# Fitting a nanobody to a DUF6876 protein

The target is a DUF6876 domain-containing protein from Burkholderiaceae, and the sequence here may be just one domain of it. The site combines several strands with nearby loops and the end of the chain.

Target sequence: MSNAQQPITNGNDENRGGSSAPQALTTADDATHLKDGTIDANNLRTALRHFTGTENLYGLGVLFRNAVYTDGVHFLIQSAQCAWFVTDSMAWVAQKVPGRNYDDGFMTVELHPQADGGAELLITDGNGKTLYTQRYTSHTFPLNEGIKLYAVWGETSRGPCWYLMLTSEY

Starting nanobody (VHH): EVQLVESGGGLVQPGGSLRLSCAASGFTFRNSAMSWVRQAPGKGLEWIGRINPDSITEYNPSLQSLVTISRDNSKNTLYLQMNSLRAEDTATYYCARFSFLSRGFDYWGQGTTVTVSS

All structures and outcomes come from computational assessment of the interface, with nothing measured in the lab. Numbering runs sequentially along each chain rather than following an antibody scheme. Every swap is in one of the binder's three recognition loops, CDR1 to CDR3, and each round is compared with the best design so far.

## Round 1

Problem: What do Asn52Asp and Pro53Asp do in CDR2?

Solution: Predicted affinity decreases sharply, so the starting design stays. Binder Asn52 hydrogen-bonds to target Tyr150, Pro53 rests against target Phe106, and both touch target Tyr170. The variant cannot be placed reliably, perhaps because two more negative charges suit this aromatic patch poorly.

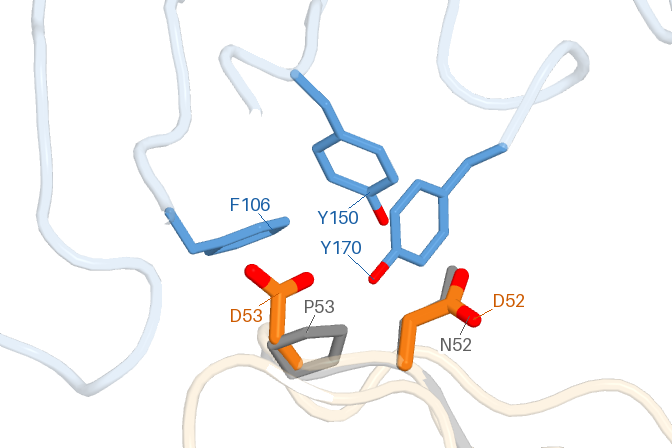
Asn52Asp and Pro53Asp overlaid on the earlier pose, with old side chains gray, new ones orange, and target Phe106, Tyr150 and Tyr170 blue. Throughout, dashed lines are the polar contacts of just the one model drawn; some don't hold up in repeat predictions, and the text doesn't count them.

## Round 2

Problem: How do Ser32Tyr in CDR1 and Gly104Ser in CDR3 fare?

Solution: The pair is predicted to strengthen binding and is kept. Binder position 32 only grazes target Tyr170 before and after, and position 104 has no stable partner, so the contacts leave the gain unexplained.

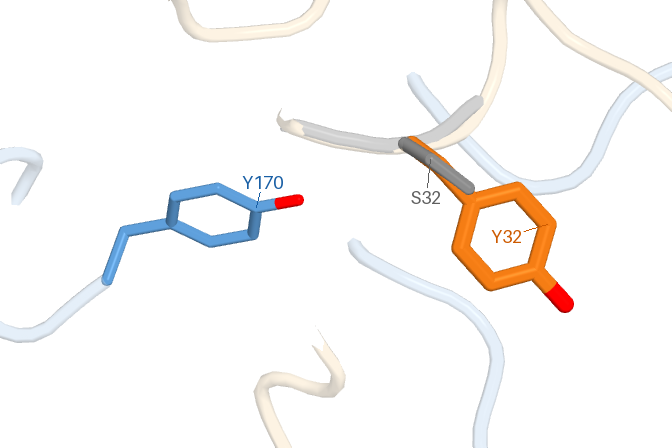
Ser32Tyr beside target Tyr170.

## Round 3

Problem: What follows from Phe98Tyr and Ser99Tyr in CDR3?

Solution: Predicted affinity increases, and both carry forward. Binder Tyr98 settles against target Tyr170, which phenylalanine only brushed, while Tyr99 just reaches target Gly154 and Glu155. Fuller packing may help, though neither swap is isolated.

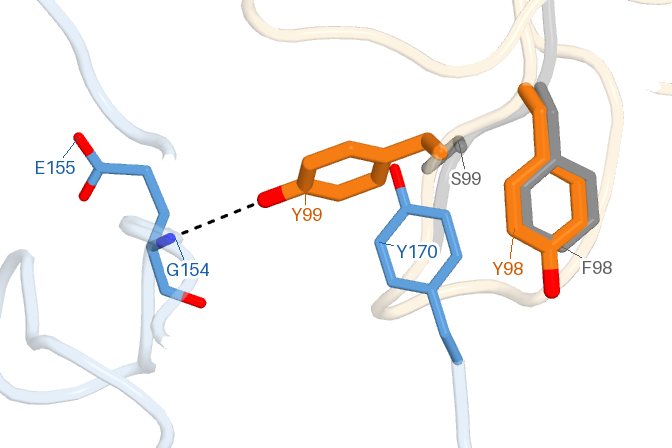
Phe98Tyr and Ser99Tyr with target Gly154, Glu155 and Tyr170.

## Round 4

Problem: How does CDR1 respond to Asn31Met and Ala33Trp?

Solution: These swaps are predicted to weaken binding greatly and are dropped. Binder Met31 loses asparagine's hydrogen bond to the target's Gly105 backbone. Trp33 reaches beyond target Tyr170 to Phe106, Tyr150 and Val152, but binder Asn52 and Pro53 lose their hold on Tyr170. The large ring may crowd out its neighbors.

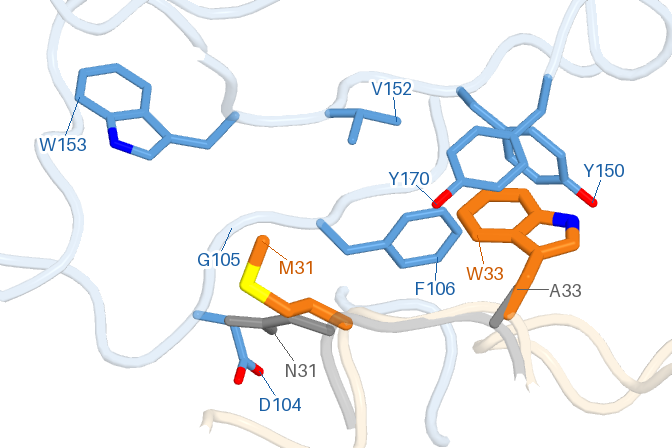
Asn31Met and Ala33Trp with target Gly105, Phe106, Tyr150, Val152 and Tyr170.

## Round 5

Problem: What about Ile56Asp in CDR2 with Phe105Asn in CDR3?

Solution: Binding is predicted to strengthen, making this the best design so far. Where isoleucine hardly met the target, binder Asp56 forms a salt bridge with target Lys148, and nearby binder Asp54 gains contact with target Thr108. Binder position 105 has no steady target contact either way, but could still contribute indirectly.

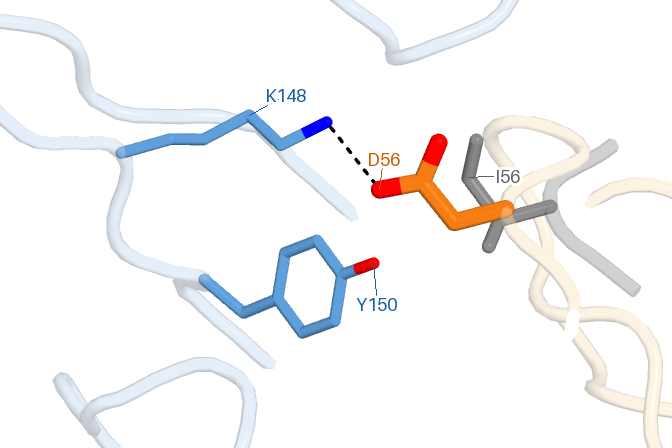
Ile56Asp with target Lys148 and Tyr150.

## Round 6

Problem: What happens with Ala33Phe in CDR1 and Phe100Lys in CDR3?

Solution: A large decrease in predicted affinity rules them out. Binder Ala33 sits against target Tyr170, and Phe100 covers target Val152, Trp153, Gly154, Tyr163, Met165 and Tyr170. The variant's placement is uncertain. Crowding at 33 and a charge on a largely hydrophobic surface are both plausible causes.

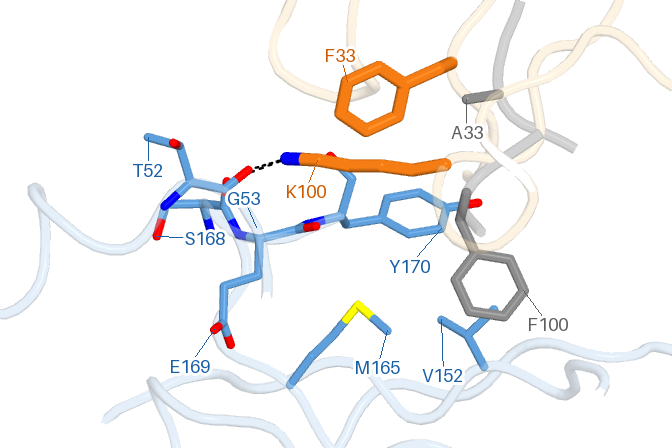
Ala33Phe and Phe100Lys with target Val152, Met165, Glu169 and Tyr170.

## Round 7

Problem: Where do Tyr32Met in CDR1 and Arg50Phe in CDR2 lead?

Solution: Predicted binding weakens markedly, and neither is kept. Binder position 32 still skims target Tyr170, but Phe50 loses arginine's light touch there. The nanobody shifts, its Asn31 gaining a backbone hydrogen bond to Tyr170 while framework Asn73 stops packing against target Asn127. Arg50 may help set the orientation.

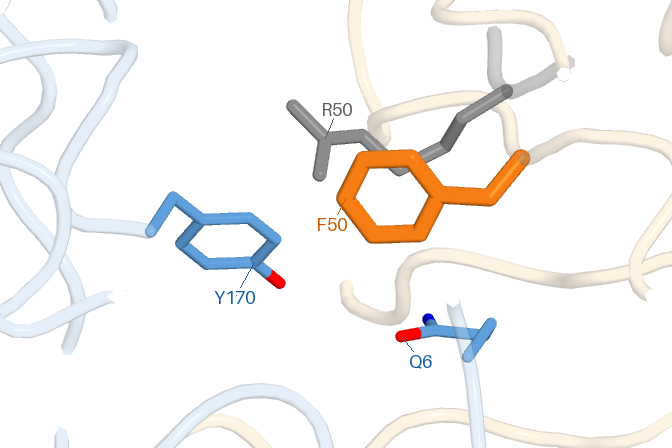
Arg50Phe with target Gln6 and Tyr170.

## Round 8

Problem: What is the effect of Asn52His in CDR2 and Leu101Ile in CDR3?

Solution: Predicted affinity is about the same, so the design stays as it was. Binder His52 preserves the hydrogen bond to target Tyr150, and Ile101 meets target Gly154, Glu155 and Tyr163 as leucine does. Similar chemistry seems to suffice, although binder Arg103 loses its hydrogen bond to the target's Glu169 backbone.

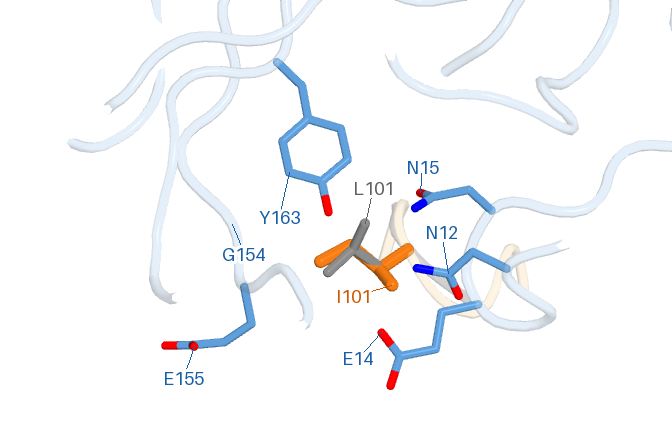
Leu101Ile with target Gly154, Glu155 and Tyr163.

## Round 9

Problem: How do Asp54Glu in CDR2 and Ser102Tyr in CDR3 perform?

Solution: They are predicted to weaken binding substantially and are discarded. Binder Glu54 retains aspartate's links to target Lys148 and Tyr150, but leaves Phe106 and approaches the target's negatively charged Glu110. The pose moves, and binder Asp56 loses its salt bridge. With position 102 still lacking a steady partner, the longer acid is the likelier cause.

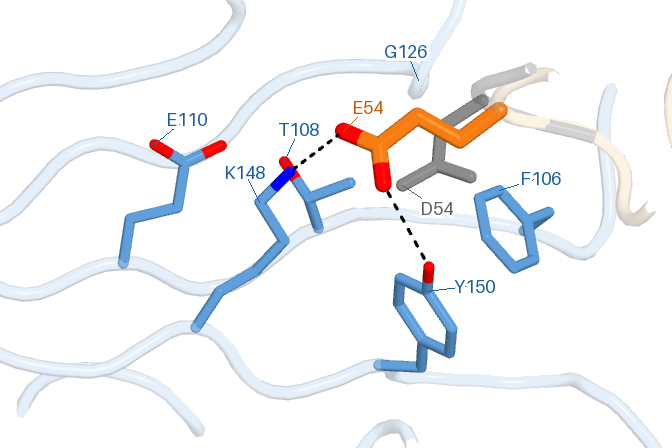
Asp54Glu with target Phe106, Glu110, Lys148 and Tyr150.

## Round 10

Problem: What comes of Arg50Gly in CDR2 and Leu101Phe in CDR3?

Solution: Predicted affinity decreases steeply, so both are set aside. The nanobody adopts a different pose in which neither new residue holds a contact. Losing leucine's fit against target Gly154, Glu155 and Tyr163 may matter, as may removing the arginine beside target Tyr170.

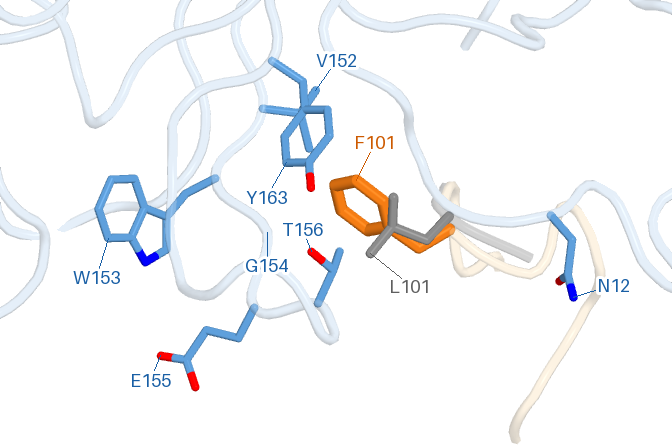
Leu101Phe with target Gly154, Glu155 and Tyr163.

## Round 11

Problem: What do Asp56Thr in CDR2 and Ser102Thr in CDR3 bring?

Solution: Predicted binding hardly changes, and the swaps are not adopted. Binder position 56 trades its salt bridge with target Lys148 for a hydrogen bond to target Tyr150, while position 102 remains unengaged. That salt bridge appears replaceable.

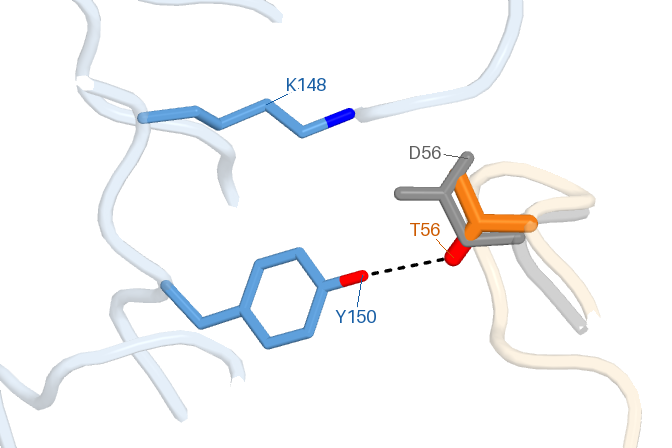
Asp56Thr with target Lys148 and Tyr150.

## Round 12

Problem: How do Asn31Ser and Ala33Gly play out in CDR1?

Solution: Predicted affinity increases, and both join the best design so far. Binder Ser31 keeps the hydrogen bond to the target's Gly105 backbone, while Gly33 replaces alanine's packing against target Tyr170 with a backbone hydrogen bond. Smaller residues may let the loop sit closer. The gain comes despite binder Asp56 losing its salt bridge and Arg103 its bond to target Glu169.

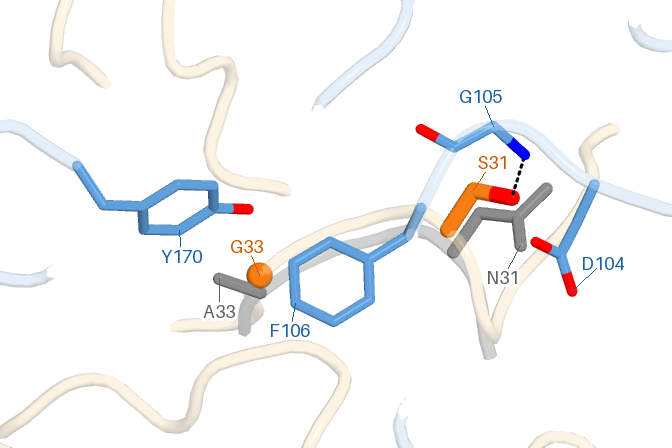
Asn31Ser and Ala33Gly with target Asp104, Gly105, Phe106 and Tyr170.

## Round 13

Problem: What results from Ser31Met in CDR1 and Phe100Gln in CDR3?

Solution: The combination is predicted to weaken binding and is rejected. The pose shifts, and binder Met31 lacks serine's hydrogen bond to target Gly105. Gln100 bonds to the target's Glu169 backbone but gives up Val152, Trp153, Gly154 and Tyr163, probably a poor exchange for broad aromatic packing.

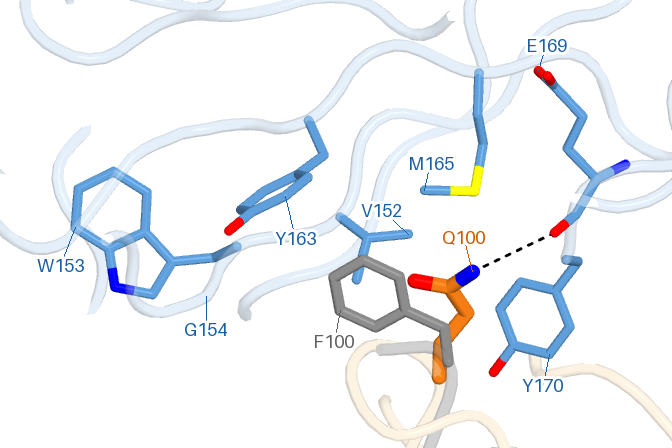
Phe100Gln with target Val152, Tyr163, Met165, Glu169 and Tyr170.

## Round 14

Problem: How does Arg50Thr in CDR2 combine with Leu101Phe in CDR3?

Solution: Predicted affinity decreases, and neither carries forward. In a shifted pose, binder position 50 meets target Arg16 instead of Tyr170, and Phe101 keeps only target Tyr163 among leucine's partners. As in round 10, these positions change together, so their effects cannot be separated.

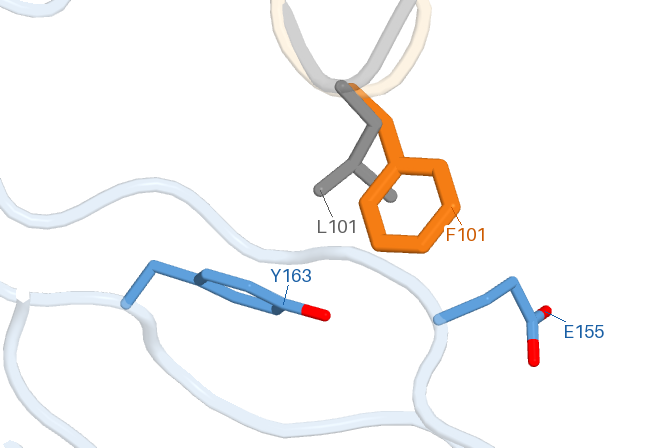
Leu101Phe with target Glu155 and Tyr163, the old binder overlaid on the new pose.

## Round 15

Problem: What happens with Tyr32Ile in CDR1 and Tyr98Trp in CDR3?

Solution: Predicted affinity holds roughly level, so both tyrosines stay. Binder Ile32 likewise only brushes target Tyr170. Trp98 still lies against that residue but loses tyrosine's hydrogen bond to its backbone. New bonds from binder Arg103 to the target backbone at Glu169 and Tyr170 may compensate.

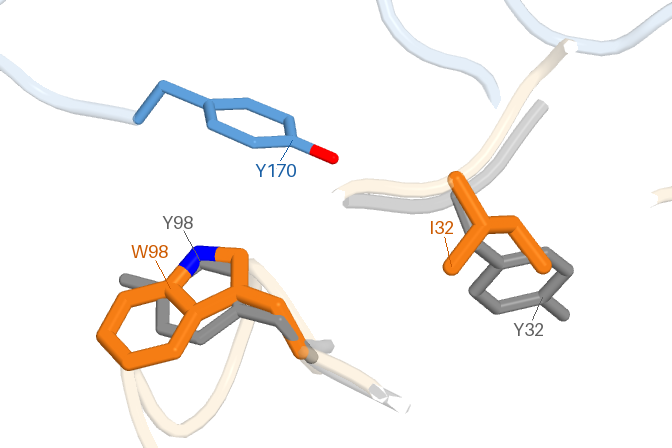
Tyr32Ile and Tyr98Trp beside target Tyr170.

## Round 16

Problem: What if Ser31Asn in CDR1 and Tyr98Phe in CDR3 restore two starting residues?

Solution: Binding is predicted to be much the same, and the design is left unchanged. Binder Asn31 hydrogen-bonds to target Gly105 as serine does. Phe98 keeps the packing against target Tyr170 without the hydrogen bond, and binder Arg103 again gains bonds to the target backbone. The hydroxyl at 98 looks optional.

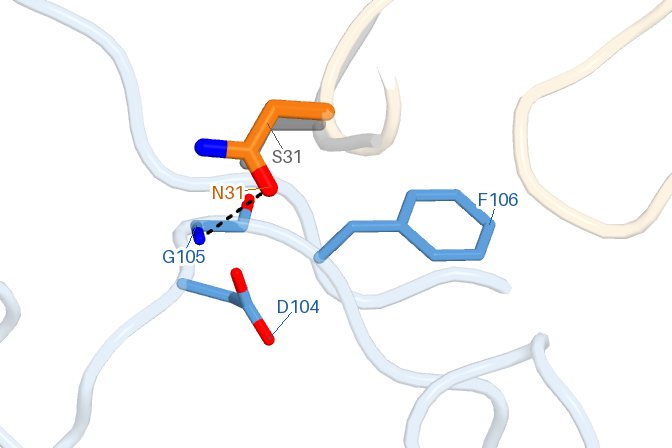
Ser31Asn with target Asp104, Gly105 and Phe106.

## Round 17

Problem: How do Tyr32Phe in CDR1 and Pro53Gln in CDR2 fare?

Solution: They are predicted to weaken binding and are dropped. Binder position 32 stays marginal, while Gln53 keeps proline's contacts with target Phe106 and Tyr170 and adds a hydrogen bond to the latter. The contacts do not explain the loss, though proline's rigidity may support the loop.

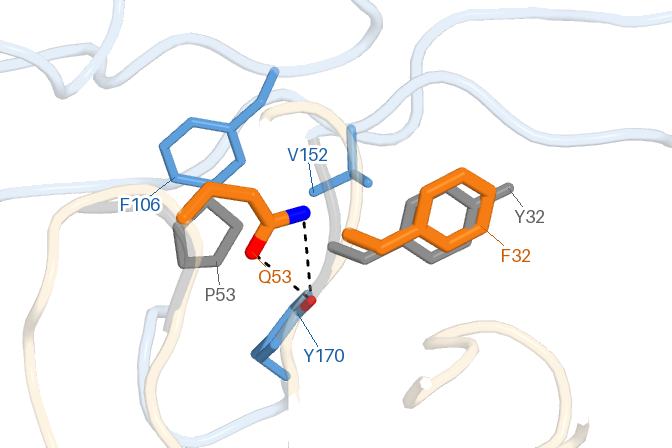
Tyr32Phe and Pro53Gln with target Phe106, Val152 and Tyr170.

## What this target wants

The best design overall comes from round 12, with predicted affinity far above the start. It carries Asn31Ser, Ser32Tyr, Ala33Gly, Ile56Asp, Phe98Tyr, Ser99Tyr, Gly104Ser and Phe105Asn.

Final sequence: EVQLVESGGGLVQPGGSLRLSCAASGFTFRSYGMSWVRQAPGKGLEWIGRINPDSDTEYNPSLQSLVTISRDNSKNTLYLQMNSLRAEDTATYYCARYYFLSRSNDYWGQGTTVTVSS

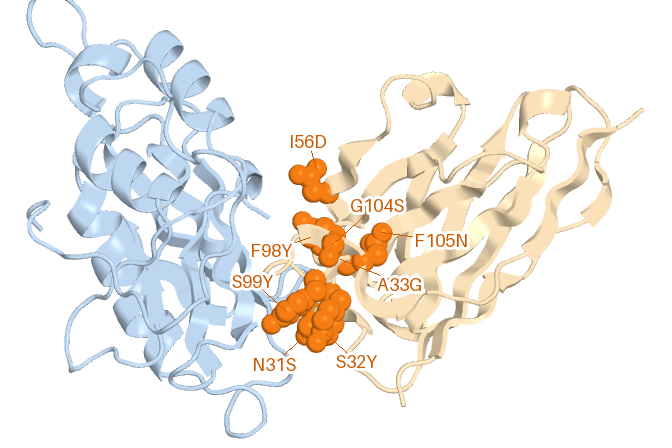
The final complex, with the target pale blue, the binder pale orange and side chains changed from the start as orange spheres.

The predictions favor a binder that surrounds the target's terminal Tyr170. In CDR3, that means an aromatic ring at 98, phenylalanine at 100 across the hydrophobic strand surface, and leucine or isoleucine at 101. In CDR1, they favor a tiny residue at 33 and serine or asparagine at 31 to bond with target Gly105. Binder Arg30, never varied, pairs with target Asp104.

In CDR2, the favored pattern retains Arg50, with asparagine or histidine at 52 for target Tyr150, proline at 53, and the short acid Asp54 facing target Lys148. Position 56 accepts aspartate or threonine.

Because the swaps come in pairs, individual cautions are inferences. The predictions argue against methionine at binder position 31, bulky rings at 33, acids at 52 and 53, a longer acid at 54, polar or charged residues at 100, and replacing Arg50 while putting phenylalanine at 101.